Student: The target is the PRC-barrel domain-containing protein from Burkholderia: MNAPTEQRLAATEAEIAHIEELSMHLIGGLVKIILTDVADGEVVGIANGLDRTVVGDGLLATVTVTTLDKNRVTLNLLDIEKVESAFLEHRSAFVAAGLLDLSGSSTVH

The starting nanobody, numbered sequentially along its chain, is: EVQLVESGGGLVQPGGSLRLSCAASGRALSYYTTAWYRQAPGKGRELVAGIYSVGSTFYADSVKGRFTISRDNAKNTLYLQMNSLRPEDTAVYYCAADGPAFDLRTGRYTDGYYYWGQGTLVTVSS

Predicted starting complex, target first:
């Protein structure tokens, strides 16, 4: 396994705190995560939360995603290129698997 | 925010074709995952076809090979070409858009909201 190749100091400590705050709004979000170093690499699932660990003088930040088969995948933020909403493609399957509950309404404007 | 208006529905015979359009205003559709859903009388809404911001497409098994989704970014319009129509395709068809909540690479977020049009009726009947 490669060490985190460049501990992106997720830019700054202030940006890390901002990412953590936003990650609480991402918990329960059904996303497609596009990976930077893998051709056609993607992970689809419900993003659970952000972990942080100090490594030397840097910071390792990760997100955990629960996939349709109910596995949990932990991803380093430095390996993620982009996150897209997968709700419109996958909502029915995740609801059927008991991983997503739509009773709380997510509509609107 | 984005507003979505569907058009192109109507009455068509089995085996016929229709093209649905979803004109968007307010924001470019390319910011969103967009899709067509449909709802037959007395049934829930079901996915028909969709297209991700990056352009990859997905289809319900029941329409693969018969329906084609496309997006024209210059006209900010989502299309659904429906061929070989069957009576079971009868439904109100809705355009939908939903965006990512956060772009982890850049450290910024875009509020993700689900947007729906009012629907356009497609009736497939002799």
């Amino acid at each position: 396994m490669n060490a985190p190749t460049e501990q992106r100091l997720a830019a700054t400590e202030a940006e890390i705190a901002h990412i953590e705050e936003l990650s609480m709004h991402l918990i329960g979000g059904l996303v497609k995560i596009i990976l930077t170093d893998v051709a056609d690499g993607e992970v689809v699932g419900i993003a659970n939360g952000l972990d942080r660990t100090v490594v030397g003088d840097g910071l390792l930040a990760t997100v955990t995603v629960t996939t349709l088969d109910k596995n949990r995948v932990t991803l380093n933020l430095l390996d993620i290129e982009k996150v897209e909403s997968a709700f419109l493609e996958h909502r029915s399957a995740f609801v059927a698997a008991g991983l997503l509950d739509l009773s709380g309404s997510s509509t609107v404007h | 925010e984005v507003q979505l208006v569907e058009s192109g529905g109507g009455l068509v015979q089995p085996g016929g074709s229709l093209r649905l359009s979803c004109a968007a205003s307010g924001r470019a559709l390319s910011y969103y995952t967009t899709a067509w859903y449909r709802q037959a009388p007395g049934k829930g809404r079901e996915l028909v076809a969709g297209i991700y911001s990056v352009g990859s497409t997905f289809y319900a098994d029941s329409v693969k090979g018969r329906f084609t989704i496309s997006r024209d970014n210059a006209k900010n319009t989502l299309y659904l070409q429906m061929n070989s129509l069957r009576p079971e395709d009868t439904a109100v068809y809705y355009c939908a858009a939903d965006g990512p909540a956060f772009d982890l690479r850049t450290g910024r977020y875009t509020d993700g909201y689900y947007y729906w049009g009012q629907g356009t009726l497609v009736t497939v009947s002799s």

Tutor: Every structure and outcome here comes from computed predictions, and none from measurement.

Student: The first trial is F58K/L104M in the binder. Which word fits its predicted binding, stronger or weaker?

Tutor: Weaker, by a lot. Binder F58, in CDR2, rests against target L88 and E89, while L104, in CDR3, only grazes target L26. The variant has no reliable pose. Losing the aromatic ring is a plausible cause, but the two substitutions are not separated. The starting sequence remains our working design.

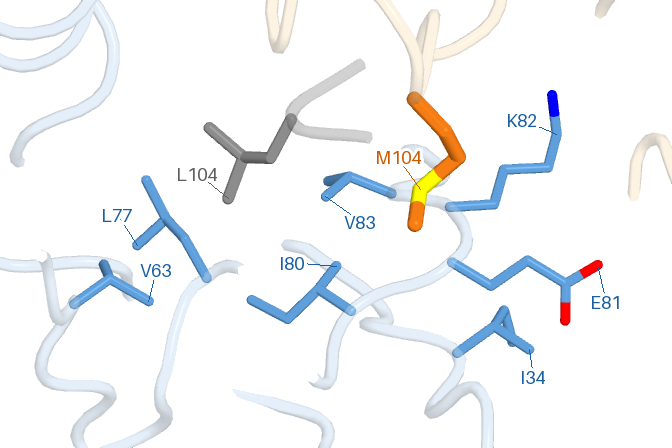
L104M is overlaid on the earlier pose near target I80, E81 and K82, with the old side chain gray, the new one orange and target residues blue. Here and below, any dashes link polar atoms that lie close in one sampled model; some don't hold up in repeat predictions, and the text doesn't count them.

Student: Hypothetically, would F58W/R105N make binding worse or better?

Tutor: Far worse, in the prediction. Binder R105, in CDR3, has no steady contact to lose, so suspicion falls on position 58. Tryptophan is aromatic too, but may be too bulky beside target L88 and E89. Without a dependable pose, that is only an inference.

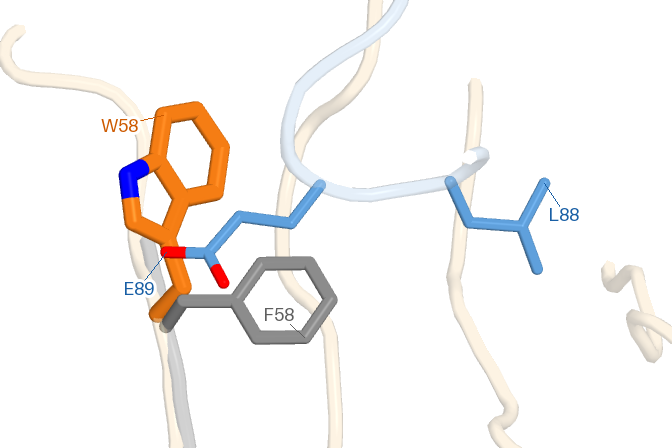
F58W is overlaid on the earlier pose beside target L88 and E89.

Student: Does the G99S/Y114F variant lose affinity?

Tutor: Yes, predicted affinity falls. In the binder's CDR3, G99 makes no steady contact and Y114 leans on target F87. The pair adds a side chain to a flexible glycine and removes the tyrosine hydroxyl. Either could disturb the loop, but the variant's placement is too uncertain to tell.

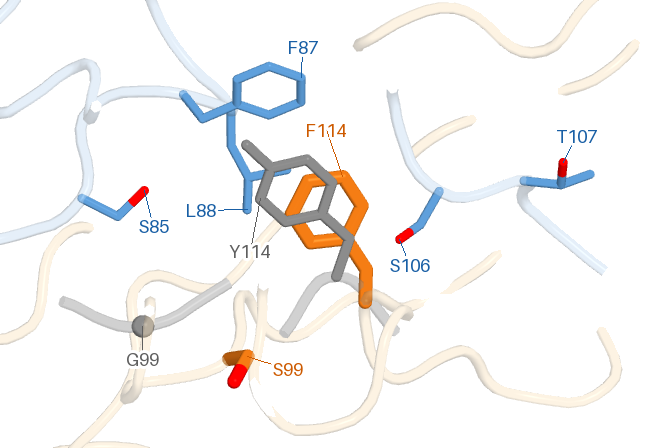
G99S and Y114F are shown with target S85, F87 and L88.

Student: Give me a call on F58H/Y114L: keep, cut or indifferent?

Tutor: Cut; modelled binding worsens sharply. The pair alters the binder's packing against target L88 and E89 at position 58, and against target F87 at 114. No convincing pose emerges. Histidine is more polar than phenylalanine and may cover a leucine poorly, though the blame cannot be divided here.

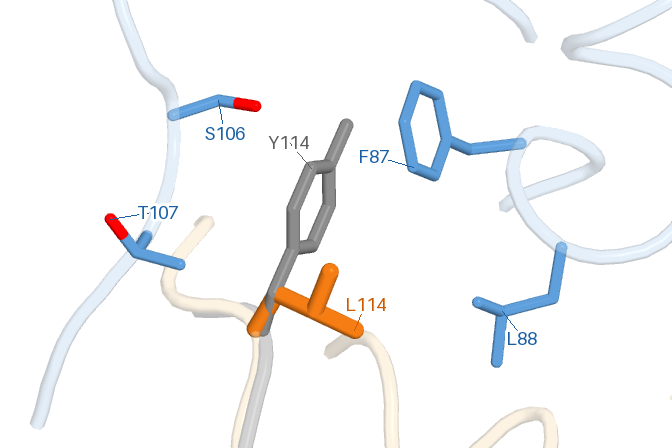
Y114L is overlaid on the earlier pose near target F87 and L88.

Student: Where does F58T/D98E stand relative to the working design?

Tutor: Far behind in predicted binding. Binder D98, in CDR3, hydrogen-bonds to target S85 and sits against S85 and L88. Glutamate keeps the charge but reaches one carbon farther, while threonine at 58 offers much less surface than a ring. Either might explain why no clear pose forms.

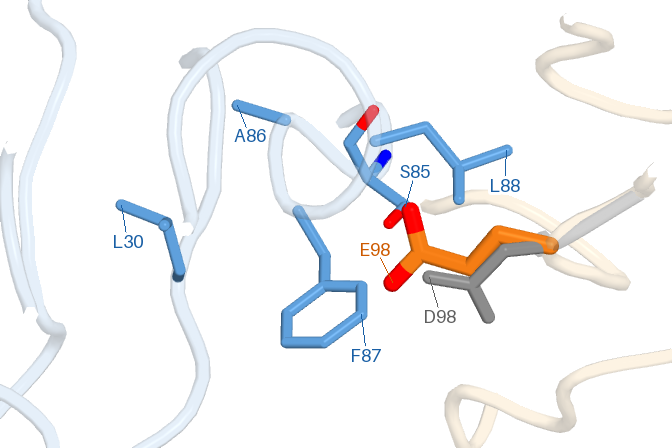
D98E is overlaid on the earlier pose near target S85, F87 and L88.

Student: Is binding stronger or weaker with D98I alone?

Tutor: Much weaker, as computed, and this time a single substitution is responsible. Isoleucine's side chain cannot hydrogen-bond to target S85, and it branches close to the backbone. The variant cannot be placed reliably, but the result suggests that hydrophobic bulk is no substitute for a well-fitted polar group here.

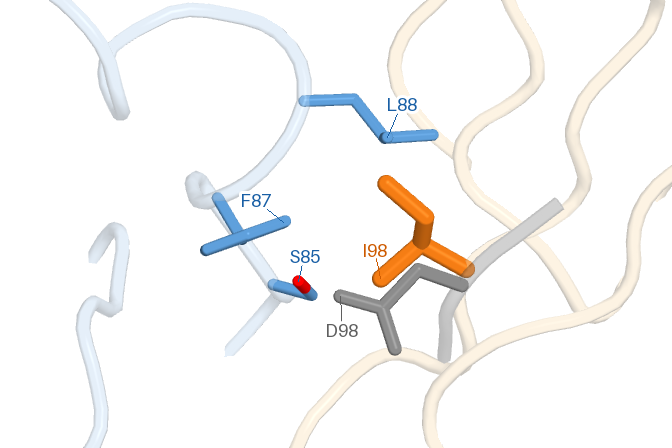
D98I is overlaid on the earlier pose beside target S85, F87 and L88.

Student: Would V54S/L104I make this a worse binder or a better one?

Tutor: Better, by prediction, so it becomes the working design. Binder V54, in CDR2, lies against target K82 and E84. Serine instead hydrogen-bonds to E84 through both side chain and backbone, which plausibly suits this charged patch. Binder I104 has no steady contact at this stage. The pose also shifts, bringing binder D98 against target F87, so the serine cannot take sole credit.

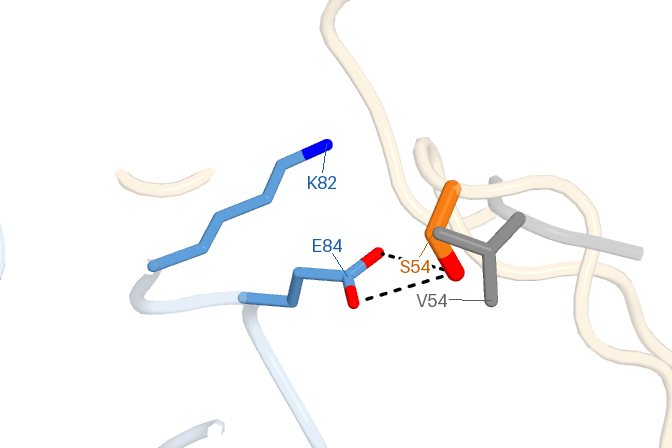
V54S is shown with target K82 and E84.

Student: Does S53L/F102W cost affinity?

Tutor: Yes, modelled affinity drops. Binder position 53, in CDR2, keeps its backbone hydrogen bond to target E84. In CDR3, F102 rests on target G28, whereas the tryptophan only brushes target I27 and G29. As the pose moves, binder L47 meets target E89, but binder T33 loses its hydrogen bond to the target S85 backbone. That may be a poor exchange.

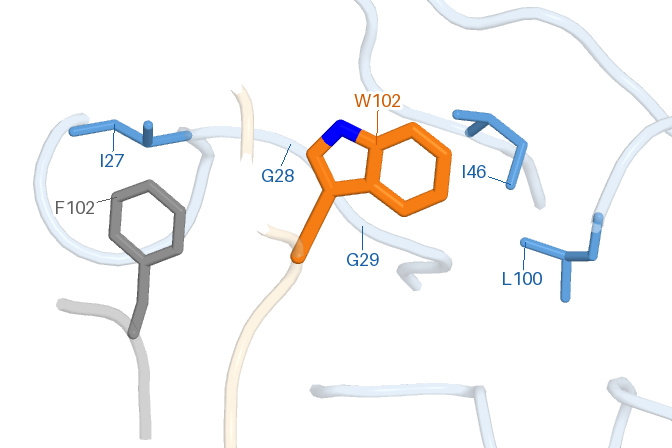
F102W is shown near target I27, G28 and G29, with the old binder overlaid on the new pose.

Student: Keep, cut or indifferent on F102T/Y109Q?

Tutor: Indifferent; predicted binding is about flat, and the working design stays. Both of these binder CDR3 rings lie against target G28, and in the shifted pose neither polar replacement holds a contact. Their packing on that glycine therefore seems to contribute little.

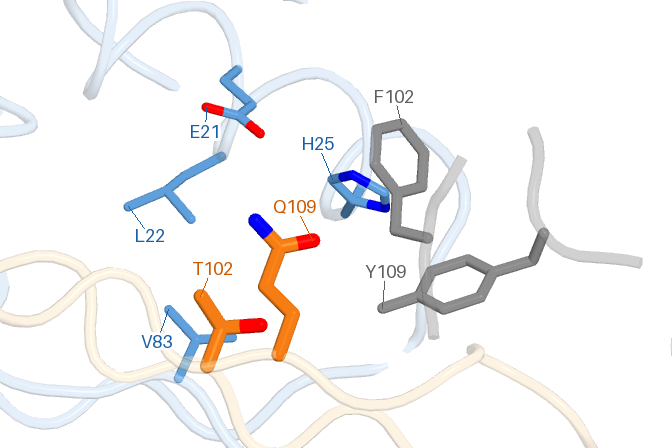
F102T and Y109Q are shown near target L22, H25 and V83, with the old binder overlaid on the new pose.

Student: Where does F102W/Y114L stand against the working design?

Tutor: Ahead in predicted binding, and both substitutions carry forward. The pose shifts, and binder W102 now nestles against target H18, L22 and I80, making a backbone-to-backbone hydrogen bond with V83. Binder L114 keeps the contact with target F87. Binder P100 also pairs its backbone with that of target S85, and binder T33 and D98 gain packing on that serine.

The large indole plausibly suits this mostly hydrophobic patch and helps CDR3 lie along the target strand. Each substitution also appears in an earlier losing pair, so the accompanying change matters.

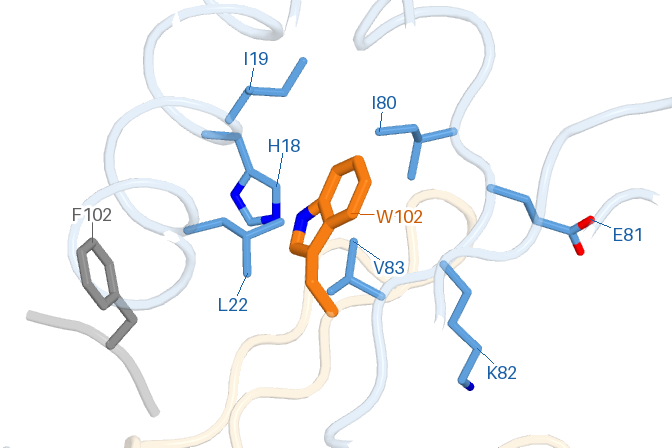
F102W is shown with target H18, L22, I80 and V83, with the old binder overlaid on the new pose.

Student: Pick the word for binding with F58R: stronger or weaker?

Tutor: Weaker, by a wide predicted margin. Binder F58 still covers target L88 and E89 in the working design, and arginine leaves no trustworthy pose. A positive charge might look attractive next to a glutamate, but this isolated substitution suggests that the ring's packing matters more.

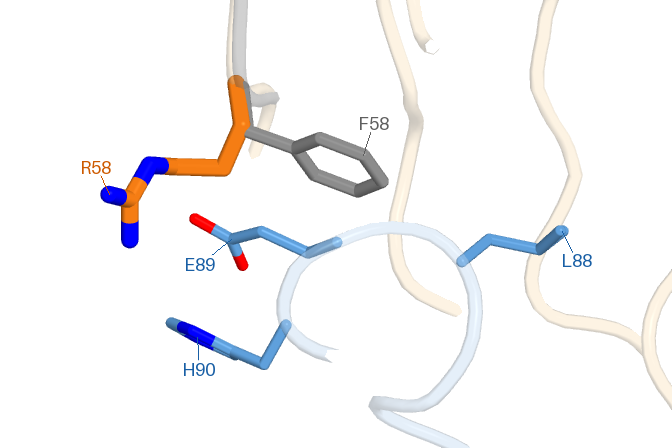
F58R is overlaid on the earlier pose near target L88, E89 and H90.

Student: Hypothetically, is binding worse or better with D98W?

Tutor: It is expected to be far worse. Binder D98 fits against target S85 and L88 while hydrogen-bonding to the serine. Tryptophan is probably too large to reproduce that arrangement, although there is no settled pose in which to check.

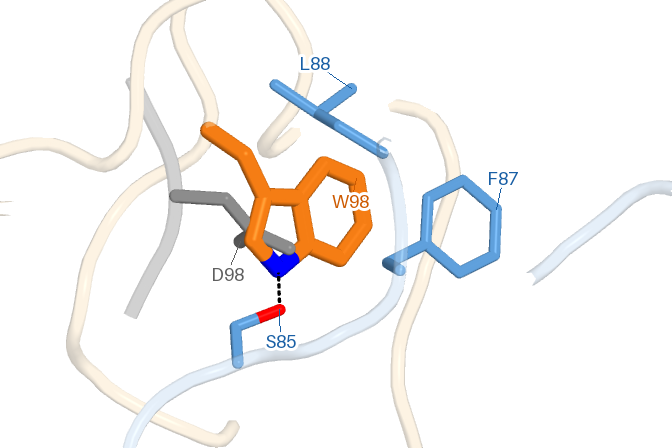
D98W is shown with target S85, F87 and L88.

Student: Does the A101S variant lose affinity?

Tutor: No, it gains predicted affinity and becomes the working design. Binder residue 101, in CDR3, only skims target V83 and E84 as either alanine or serine. The contacts do not explain the gain.

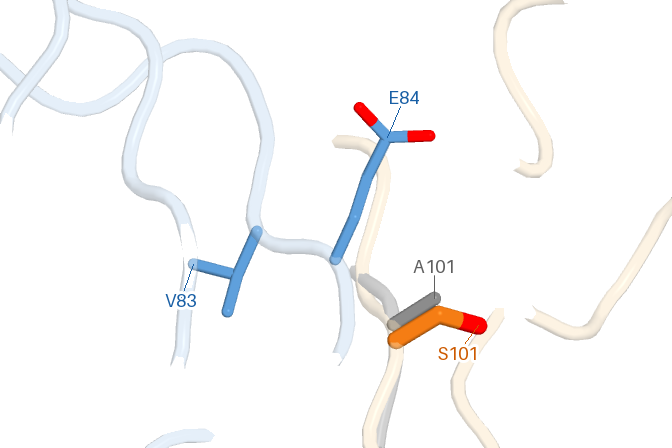
A101S is shown beside target V83 and E84.

Student: What is your call on T33V/Y52L?

Tutor: Cut; computed binding falls steeply. Binder T33, in CDR1, hydrogen-bonds to the target S85 backbone and touches S85 and L88. Binder Y52, in CDR2, spans target K32, E84, A86 and E89, with a hydrogen bond to E89. Both replacements lack a hydroxyl, and leucine also gives up the broad ring. Together those losses may explain the lack of a credible pose.

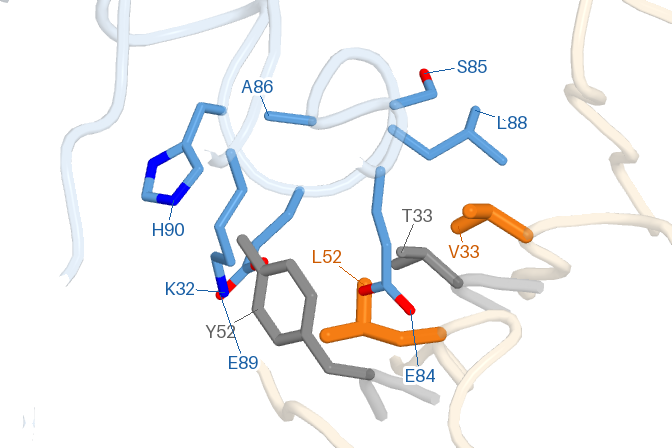
T33V and Y52L are shown with target K32, E84, S85, L88 and E89.

Student: How does F58D/W102F compare with the working design?

Tutor: It is predicted to lie far behind. Aspartate replaces the binder's ring at 58 with a negative charge near target E89. Phenylalanine shrinks binder W102, which now lies against target L22 and V83. Repulsion and lost packing are both reasonable guesses, but the variant's pose is unresolved.

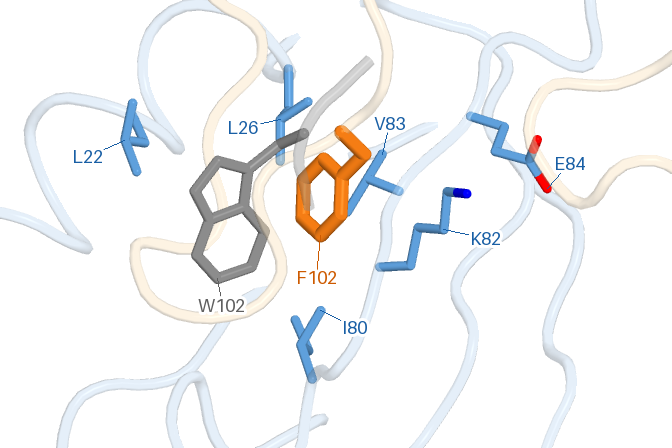
W102F is overlaid on the earlier pose near target L22, I80 and V83.

Student: Stronger or weaker for D98H/D111Q?

Tutor: Neither; predicted binding is about equal, so the pair is not carried forward. Binder H98 preserves the hydrogen bond to target S85 and the packing on S85 and L88, and adds F87. Binder position 111, also in CDR3, has no steady contact either way. Binder S53 gains hydrogen bonds to target K82 and E84 without a net benefit. Position 98 thus appears to need a suitably shaped hydrogen-bonding group more than a negative charge.

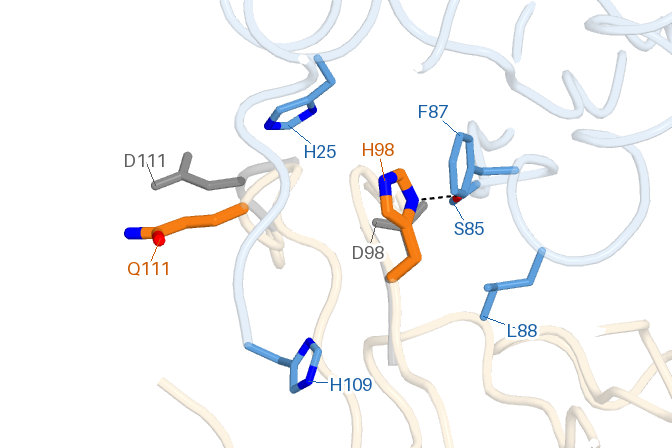
D98H and D111Q are shown with target H25, S85, F87 and L88.

Student: Would Y52I/D98N make binding worse or better?

Tutor: Much worse, according to the prediction. Isoleucine removes the binder ring that spreads over target K32, E84, A86 and E89, along with the hydroxyl that bonds to E89. Asparagine could in principle still bond to target S85, which makes position 52 the likelier cause. With two substitutions and no firm pose, neither is cleared.

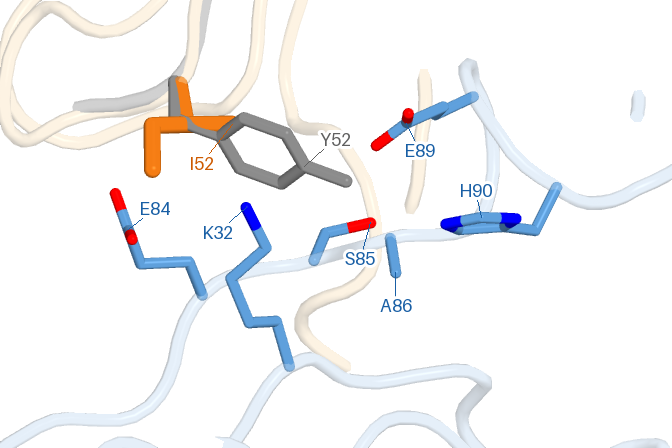
Y52I is overlaid on the earlier pose near target K32, E84, A86 and E89.

Student: Does T34V/G99A lose affinity for the target?

Tutor: Yes, the predicted loss is large. Binder position 34, in CDR1, scarcely reaches target L88 before or after. Binder G99 has a backbone hydrogen bond to target S85 in the working design, and alanine holds no contact. The pose shifts, and that serine also loses its packing with binder T33 and D98 and its backbone pairing with P100. Glycine may permit a loop shape that a side chain hinders, consistent with G99S/Y114F, though neither trial isolates it.

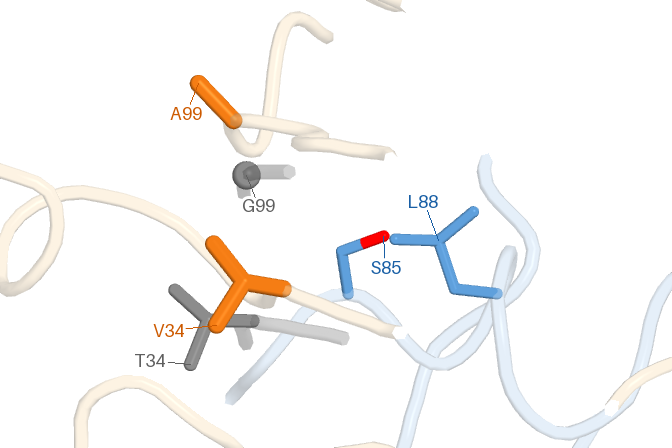
T34V and G99A are shown with target S85 and L88.

Student: Which design ranks highest overall?

Tutor: The one carrying V54S/A101S/F102W/L104I/Y114L. Its predicted binding is far better than that of the start, with moderate confidence in the modelled interface. Its sequence is: EVQLVESGGGLVQPGGSLRLSCAASGRALSYYTTAWYRQAPGKGRELVAGIYSSGSTFYADSVKGRFTISRDNAKNTLYLQMNSLRPEDTAVYYCAADGPSWDIRTGRYTDGYLYWGQGTLVTVSS

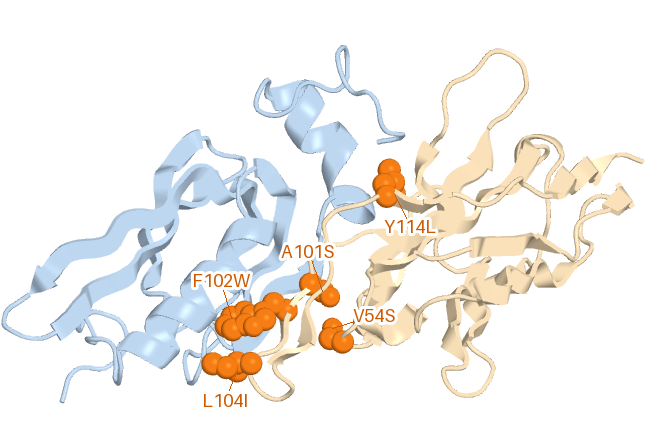
The whole final complex shows the target in pale blue and the binder in pale orange, with side chains that differ from the start as orange spheres.

Student: So what does this target want from a binder?

Tutor: The predictions favor a binder that surrounds target L88 and hydrogen-bonds along the target strand from E81 to S85. Binder T33, A35, Y37, F58, A96 and D98 gather around that leucine. Phenylalanine is favored at 58, where every variant with a replacement falls far behind, though only arginine is tested alone. Paired substitutions also support keeping threonine at 33 and tyrosine at 52, which each combine packing with a hydrogen bond.

Along the strand, the favored binder has a small polar serine at 54 facing target E84, and aspartate at 98 facing target S85, with histidine apparently tolerated. Its CDR3 backbone bonds to target S85 through G99 and P100, to V83 through W102, and to E81 through I104. The large ring of binder W102 covers target L22, binder D103 forms a salt bridge with target K82, and binder P100 and Y109 rest on target H25. Serine is preferred to alanine at binder 101, for reasons the contacts leave open.

The predictions argue against charged, polar or oversized residues at binder 58, isoleucine or tryptophan at 98, and, less certainly, aliphatic replacements at 33 and 52 or an added side chain at 99.